The target is a DUF503 domain-containing protein from Actinomycetota.

Target sequence: MKSLATKRAQEGTMFVGVARYDLRLPDCASLKDKRSVVRTLQSALQQKFRCAVAEVEHQDLRQRATVGVSVIADTVFHAKRMLSEVERRVEIHPGVELLHASVNVLSPEDA

Starting minibinder: SKDESEISVKAFKFEGIPFAILSIKTGDKERKAVALKPSNGKLSLALLSSKNAPDFKLKEKEKKSPLEAFKKL

This is the structural model for those sequences.
Amino acid sequence: MKSLATKRAQEGTMFVGVARYDLRLPDCASLKDKRSVVRTLQSALQQKFRCAVAEVEHQDLRQRATVGVSVIADTVFHAKRMLSEVERRVEIHPGVELLHASVNVLSPEDA
Amino acid sequence: SKDESEISVKAFKFEGIPFAILSIKTGDKERKAVALKPSNGKLSLALLSSKNAPDFKLKEKEKKSPLEAFKKL
């Protein structure tokens, strides 16, 4: 019965979505301005998607940020869907310009 | 002991960013999570969500085992 097999796969199967987002912050005049924009983005992503989020590069630059994101899901499809929604939320966030996105979905055996 | 959690950590990089997959065992139960370390050392976690798997917080003791090794990468 597919519903029982699907339930067991969801409970025992894990896939990790990972992403790197390279951002420009054209309106930030100080590191304080940048920290406010990036922290607001991180909080919004974590609350909406229950993902792990961190600023990982360019901490000393006022108008650049690299944000790492990871999600965990029971299927590859759901992990990809979550990453797609995260990317859309990044794209519309006030004060950021998405310059480049790299994404992948991994199982624990591949990592 | 049964109240003590064991944490397995499998670290990897994607596009230069260190990530980790965690398996957290408490007694007979296992929780899966993914972690991401910012340059300032504050760890960010996401748990595999299920209808019967609510949020948990790491105990201070759990932060010292292989998780602390990941924090230092």
């Amino acid at each position: 019965m597919k519903s029982l097999a699907t339930k067991r796969a969801q409970e025992g199967t894990m896939f990790v979505g990972v992403a790197r987002y390279d951002l420009r912050l054209p309106d930030c005049a100080s590191l304080k301005d940048k920290r406010s924009v990036v922290r607001t983005l991180q909080s919004a992503l974590q609350q909406k998607f229950r993902c792990a989020v961190a600023e990982v590069e360019h901490q000393d630059l006022r108008q650049r940020a690299t944000v790492g994101v990871s999600v965990i899901a029971d299927t590859v499809f759901h992990a990809k869907r979550m990453l797609s929604e995260v990317e859309r939320r990044v794209e519309i966030h006030p004060g950021v310009e998405l310059l480049h996105a790299s994404v992948n979905v991994l199982s624990p055996e591949d990592a | 002991s049964k109240d003590e959690s064991e944490i397995s950590v499998k670290a990897f990089k994607f596009e230069g960013i260190p990530f980790a997959i965690l398996s957290i065992k408490t007694g007979d139960k296992e929780r899966k999570a993914v972690a991401l370390k910012p340059s300032n050392g504050k760890l960010s976690l996401a748990l595999l969500s299920s209808k019967n798997a609510p949020d948990f917080k790491l105990k201070e003791k759990e932060k010292k085992s292989p998780l602390e090794a990941f924090k230092k990468l």

All structures and binding effects here were computed, not measured, and may be mistaken.

The first step made F12→M + F19→N + L48→V in the binder. F12 had rested on the target's V18, L106 and A111, F19 on its V18, V69 and S70, and L48 on its I72 and A73. By the model, the variant was less likely to bind, and the starting design remained the template, the base for further mutations. No reliable binding arrangement emerged. Removing both aromatic rings from the patch around the target's V18 was a plausible cause, although the mutations could not be judged separately.

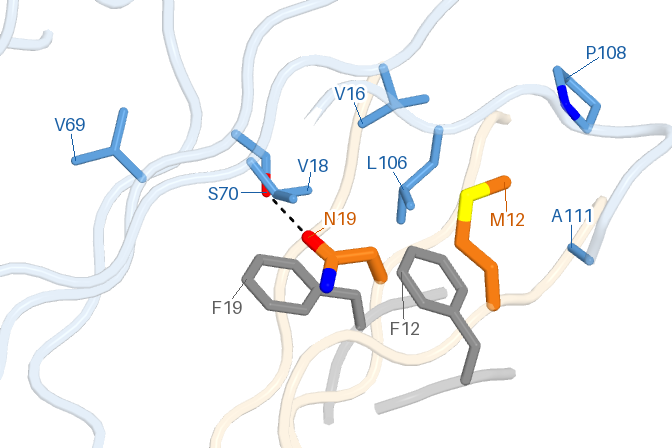
F12→M and F19→N near the target's V18, S70 and L106, with old side chains in gray, new ones in orange and target residues in blue. Throughout, dashed lines are the polar contacts of just the one model drawn; the text goes by what most predictions agree on, which may be fewer bonds.

Next came K32→I, in the binder's third strand, where the lysine had lain against the target's M14. The mutation was predicted to strengthen binding and entered the template. The isoleucine settled against the target's I72, while a few contacts elsewhere lapsed. A branched hydrocarbon probably suited this nonpolar edge of the site better than a flexible, charged chain.

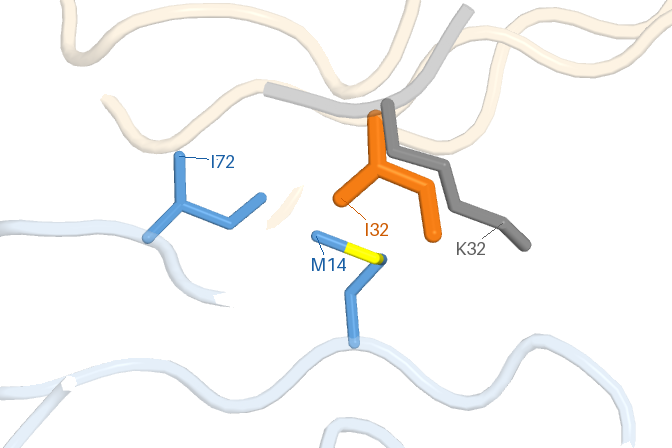
K32→I with the target's M14 and I72.

E15→K reversed a charge in a binder loop. The glutamate had touched the target's R20 and S102, and its backbone had formed a hydrogen bond to R20. Predicted binding was essentially unchanged, and the template kept E15. Lysine preserved these interactions, which suggested that the backbone and the length of the side chain mattered more than its charge, even beside an arginine.

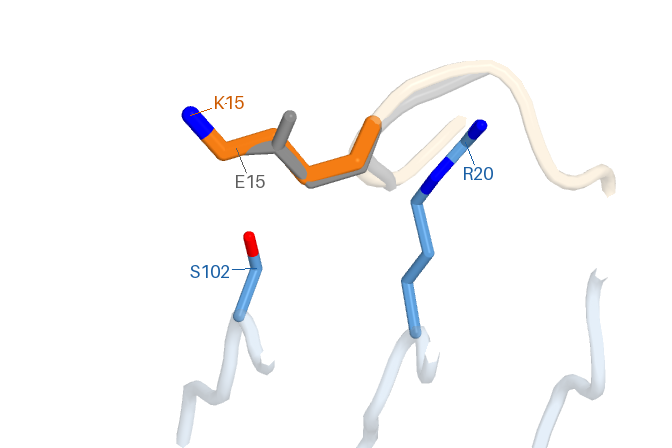
E15→K with the target's R20 and S102.

The following step combined K10→E + E15→K + A46→S. The binder's K10 had hydrogen-bonded to the target backbone at P108 and E109, E15 had lain by the target's R20 and S102, and A46 had sat on its A52. This design was far less likely to bind, by the model, and was dropped. It could not be placed on the target with confidence. Since E15→K alone had been tolerated, suspicion fell on the other mutations. Glutamate cannot replace lysine as a donor to backbone carbonyls and may have been repelled by the target's acidic tail, while serine brought a hydroxyl to a nonpolar contact.

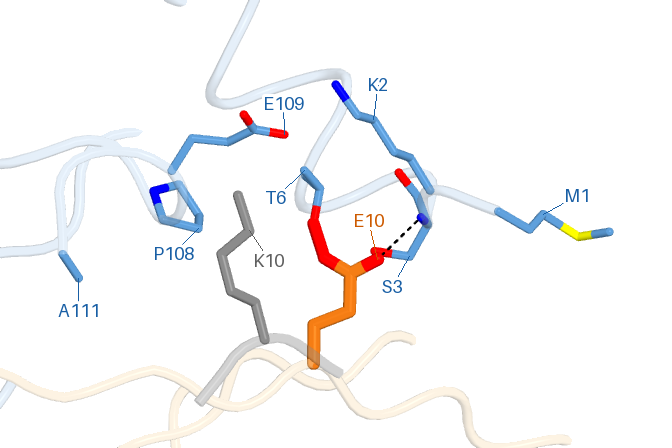
K10→E with the target's P108, E109 and A111.

In V34→I + L45→F + L47→N, the binder's third and fourth strands changed together. V34 had contacted the target's V16 and S70, L45 had only grazed its A52, and L47 had leaned on its R50. The model made this variant more likely to bind, and it became the template. I34 reached the target's I72 as well as the earlier partners, and the binder's A46 regained a contact with the target's C51. F45 and N47 hardly met the target. The larger side chain at 34 may have filled the interface better, but this step alone could not apportion the gain.

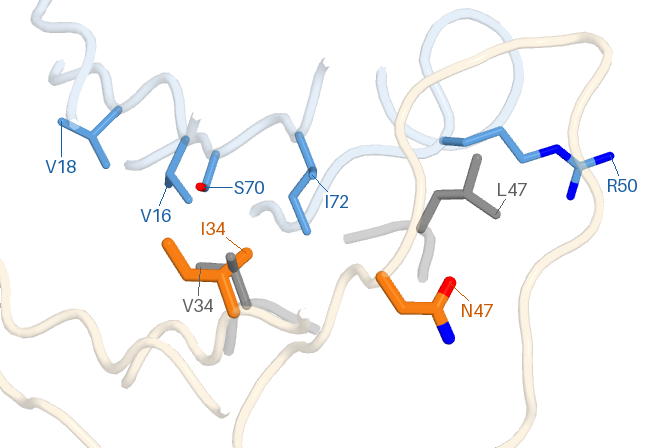
V34→I and L47→N with the target's V16, R50, S70 and I72.

F14→Y + I21→Y introduced tyrosines into the binder's first two strands. F14 had covered the target's V18, A19 and S102 through N104, and I21 had touched its V16 and P108. The pair made no appreciable difference to predicted binding and was not kept. Y14 retained the old contacts and added a hydrogen bond to the backbone of the target's V103, whereas Y21 lost touch with P108. Gain and loss may have cancelled, or the new bond may merely have replaced one to water.

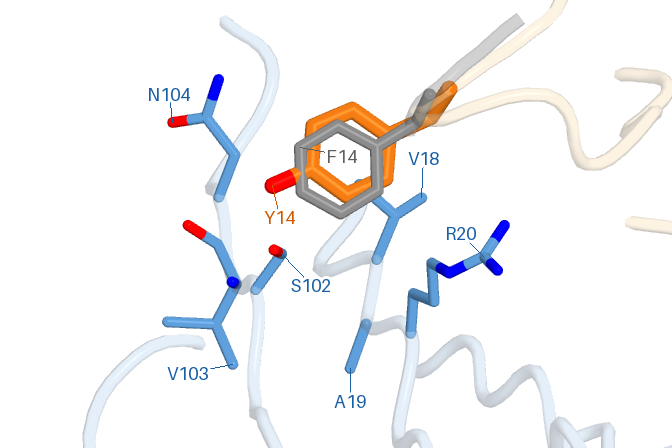
F14→Y with the target's V18, A19 and S102 through N104.

Another step made E15→A + N47→E. The binder's E15 had lain against the target's R20 and S102, and N47 had just brushed its I72. Binding was predicted to weaken sharply, so the template stood. A15 kept the backbone hydrogen bond to R20 but no longer reached S102, E47 found no lasting partner, and the binder's I34 lost the target's I72. A long side chain at 15 may have been useful, as both glutamate and lysine supplied one, but the new charge at 47 could equally have been responsible.

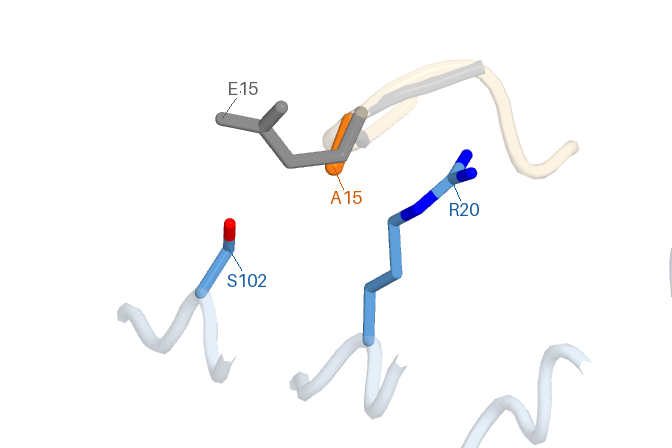
E15→A with the target's R20 and S102.

A46→Q enlarged a residue in the binder's fourth strand that had nestled against the target's C51 and A52. By the model, the result was less likely to bind, and the alanine stayed. Glutamine held those contacts and extended to the target's R50. The added reach probably did not repay the cost of fitting a long, polar side chain where a methyl group had sufficed.

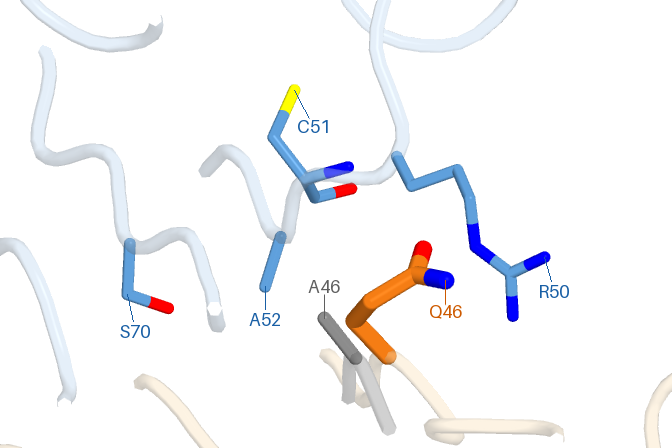
A46→Q with the target's R50, C51 and A52.

I34→V returned the binder's position 34 to its original residue. The isoleucine had contacted the target's V16, S70 and I72. The reversion was predicted to weaken binding greatly and was rejected. Valine touched the same residues, so the contacts did not explain the size of the loss. In this template, the extra carbon of isoleucine may have made for a tighter fit.

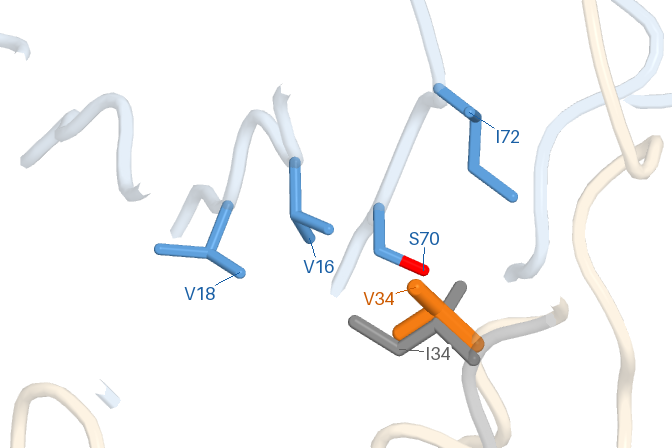
I34→V with the target's V16, S70 and I72.

F45→M altered a binder residue that had only skimmed the target's A52. The variant was much less likely to bind, by the model, and F45 was retained. Methionine was just as peripheral, but the binder's S39 lost its backbone hydrogen bond with the target's E55 and its contact with V56. The phenylalanine may therefore have acted indirectly, supporting the binder's fold and the placement of that loop.

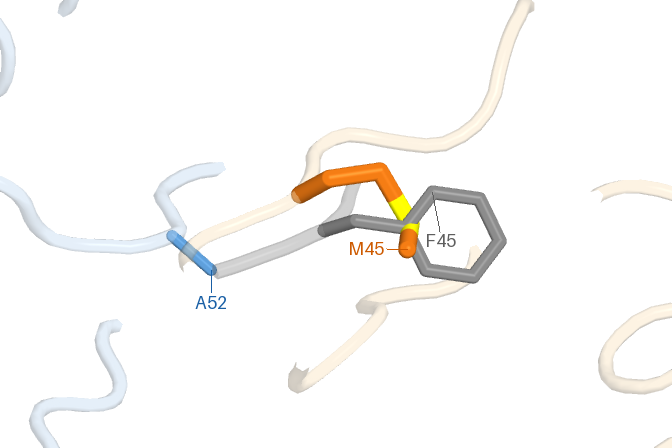
F45→M with the target's A52.

The next step paired I34→V + L48→Q. The binder's I34 had lain on the target's V16, S70 and I72, and L48, in a loop, had touched its M14. Together the mutations were predicted to strengthen binding, and both passed into the template. Each new residue kept the partners of the old one. Because I34→V alone had been strongly unfavorable in the same template, the comparison credited L48→Q, at least alongside valine. The contacts offered no explanation, though a polar amide may have suited a partly exposed loop better than leucine.

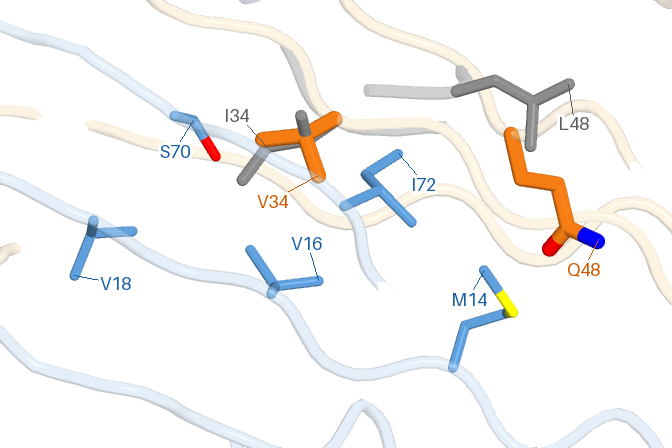
I34→V and L48→Q with the target's M14, V16, S70 and I72.

F14→V removed the binder ring that had spread across the target's V18, A19 and S102 through N104. Predicted binding stayed about level, and the template kept phenylalanine. Valine reached only N104, but the binder's I17 picked up the target's V18 and G68, and its F19 picked up L106. Neighboring side chains appeared to compensate. A residue with a broad footprint was thus not necessarily indispensable.

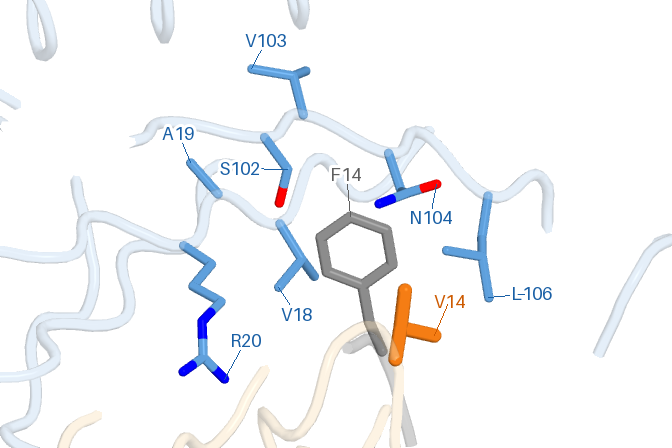
F14→V with the target's V18, A19 and S102 through N104.

F19→N + Q48→M followed. The binder's F19 had rested on the target's V18 and S70, and Q48 on its M14. The model rated this design far less likely to bind, and it was discarded. N19 formed a hydrogen bond to S70 but gave up V18, while M48 touched the target's I72 and D74 in addition to M14. Both variants carrying F19→N had fared poorly, consistent with a need for nonpolar cover over V18. That mutation was never tested alone, however, and losing the favorable glutamine may also have counted.

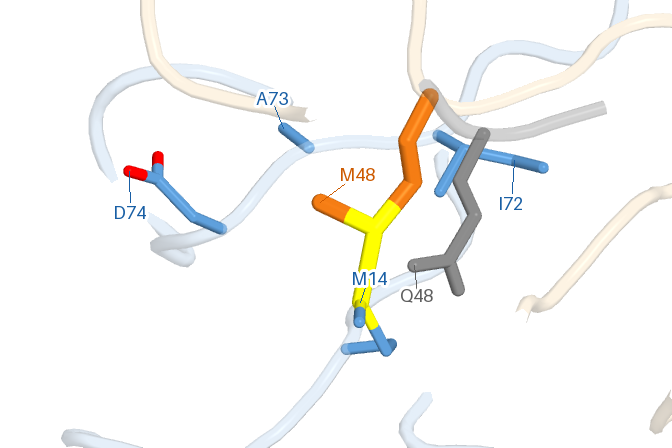
Q48→M with the target's M14, I72 and D74.

L36→F placed a ring in the binder's third strand, where leucine had fitted against the target's A52, V53, A54 and G68. A large weakening of binding was predicted, and leucine remained. Phenylalanine kept A54 and G68 but traded A52 and V53 for V56 and V69. The binder's F12 also lost the target's V18, its F19 lost S70, and the backbone bond between its S39 and the target's E55 disappeared. The ring was probably too bulky for this close approach over alanines and glycine, and displaced the surrounding interface.

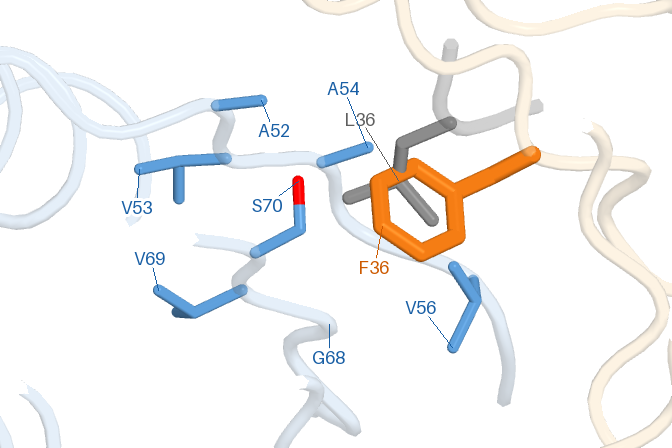
L36→F with the target's A52 through A54, V56, G68 and V69.

In I17→H + K37→L, the binder's I17 had lain against the target's R20 and V56, while K37 had made only glancing contact with V56. The variant was far less likely to bind, by the model, and was set aside. H17 hydrogen-bonded to the target's R20 and E57, and L37 had no consistent contact. Meanwhile the backbone bonds from the binder's E15 to R20 and from its S39 to E55 were lost. The new polar interactions may have come at the expense of better-placed ones, though neither mutation could be blamed alone.

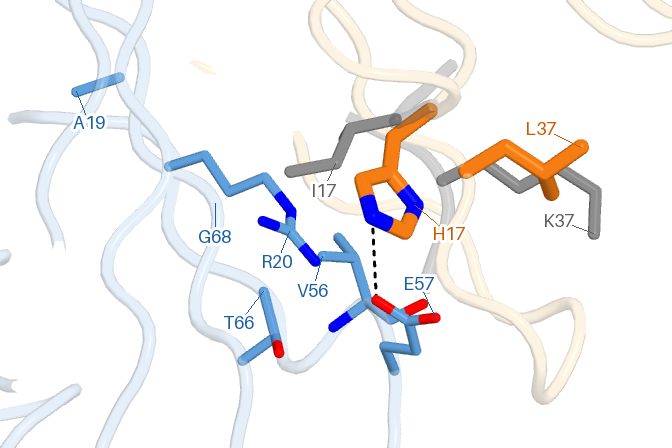
I17→H and K37→L with the target's R20, V56 and E57.

K37→Y + P54→E changed binder residues with little direct involvement. K37 had brushed the target's V56, and P54, in a loop, had no regular partner. The pair was predicted to weaken binding, leaving the template as it was. Neither replacement engaged the target any further, and the binder's S39 and S44 lost contact with the target's V56 and A52, respectively. The cause was unclear, but losing proline's rigidity or lysine's charge could have unsettled the binder.

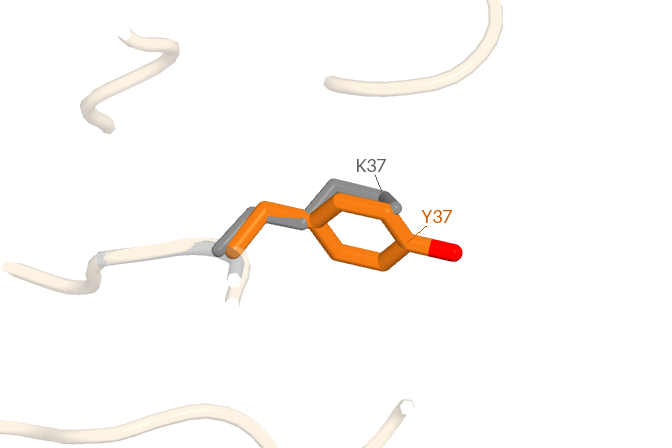
K37→Y, with no target residue close enough to be shown.

The best design overall was the template produced by I34→V + L48→Q. It differed from the start by K32→I + L45→F + L47→N + L48→Q, had a confidently modelled interface, and was predicted to be much more likely to bind.

Final minibinder: SKDESEISVKAFKFEGIPFAILSIKTGDKERIAVALKPSNGKLSFANQSSKNAPDFKLKEKEKKSPLEAFKKL

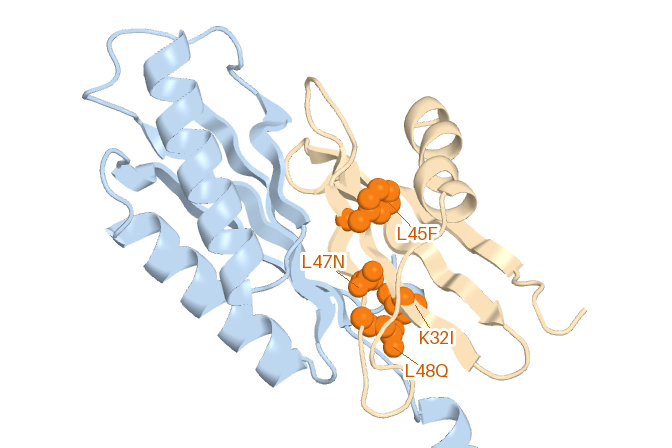
The whole final complex, with the target in pale blue, the binder in pale orange and side chains that differ from the start as orange spheres.

The predictions favored a binder that laid nonpolar side chains across the target's strands. The binder's F12 and F19 covered the target's V18, I17 met R20 and V56, and I21, I32 and V34 covered the region of M14, V16, I72 and P108. Fit mattered around the target's A52 through A54 and G68, where leucine was preferred to phenylalanine at binder position 36, and alanine to glutamine at 46. Binder position 14 accepted a ring or valine, while the choice at 34 depended on the residue at 48.

Around this core, the favored design kept hydrogen bonds from the binder's K10, E15, S39 and S44 to the target's P108, R20, E55 and V53, respectively. Position 15 tolerated a long side chain of either charge. Glutamine was favored at 48 and phenylalanine at 45, although the latter hardly touched the target. The predictions argued against added bulk where the two proteins approached closely and, less firmly, against polar replacements at 17 and 19 or acidic ones at 10 and 47. New hydrogen bonds did not by themselves improve predicted binding, and designs that lost the backbone pairing of the binder's S39 with the target's E55 consistently fared much worse.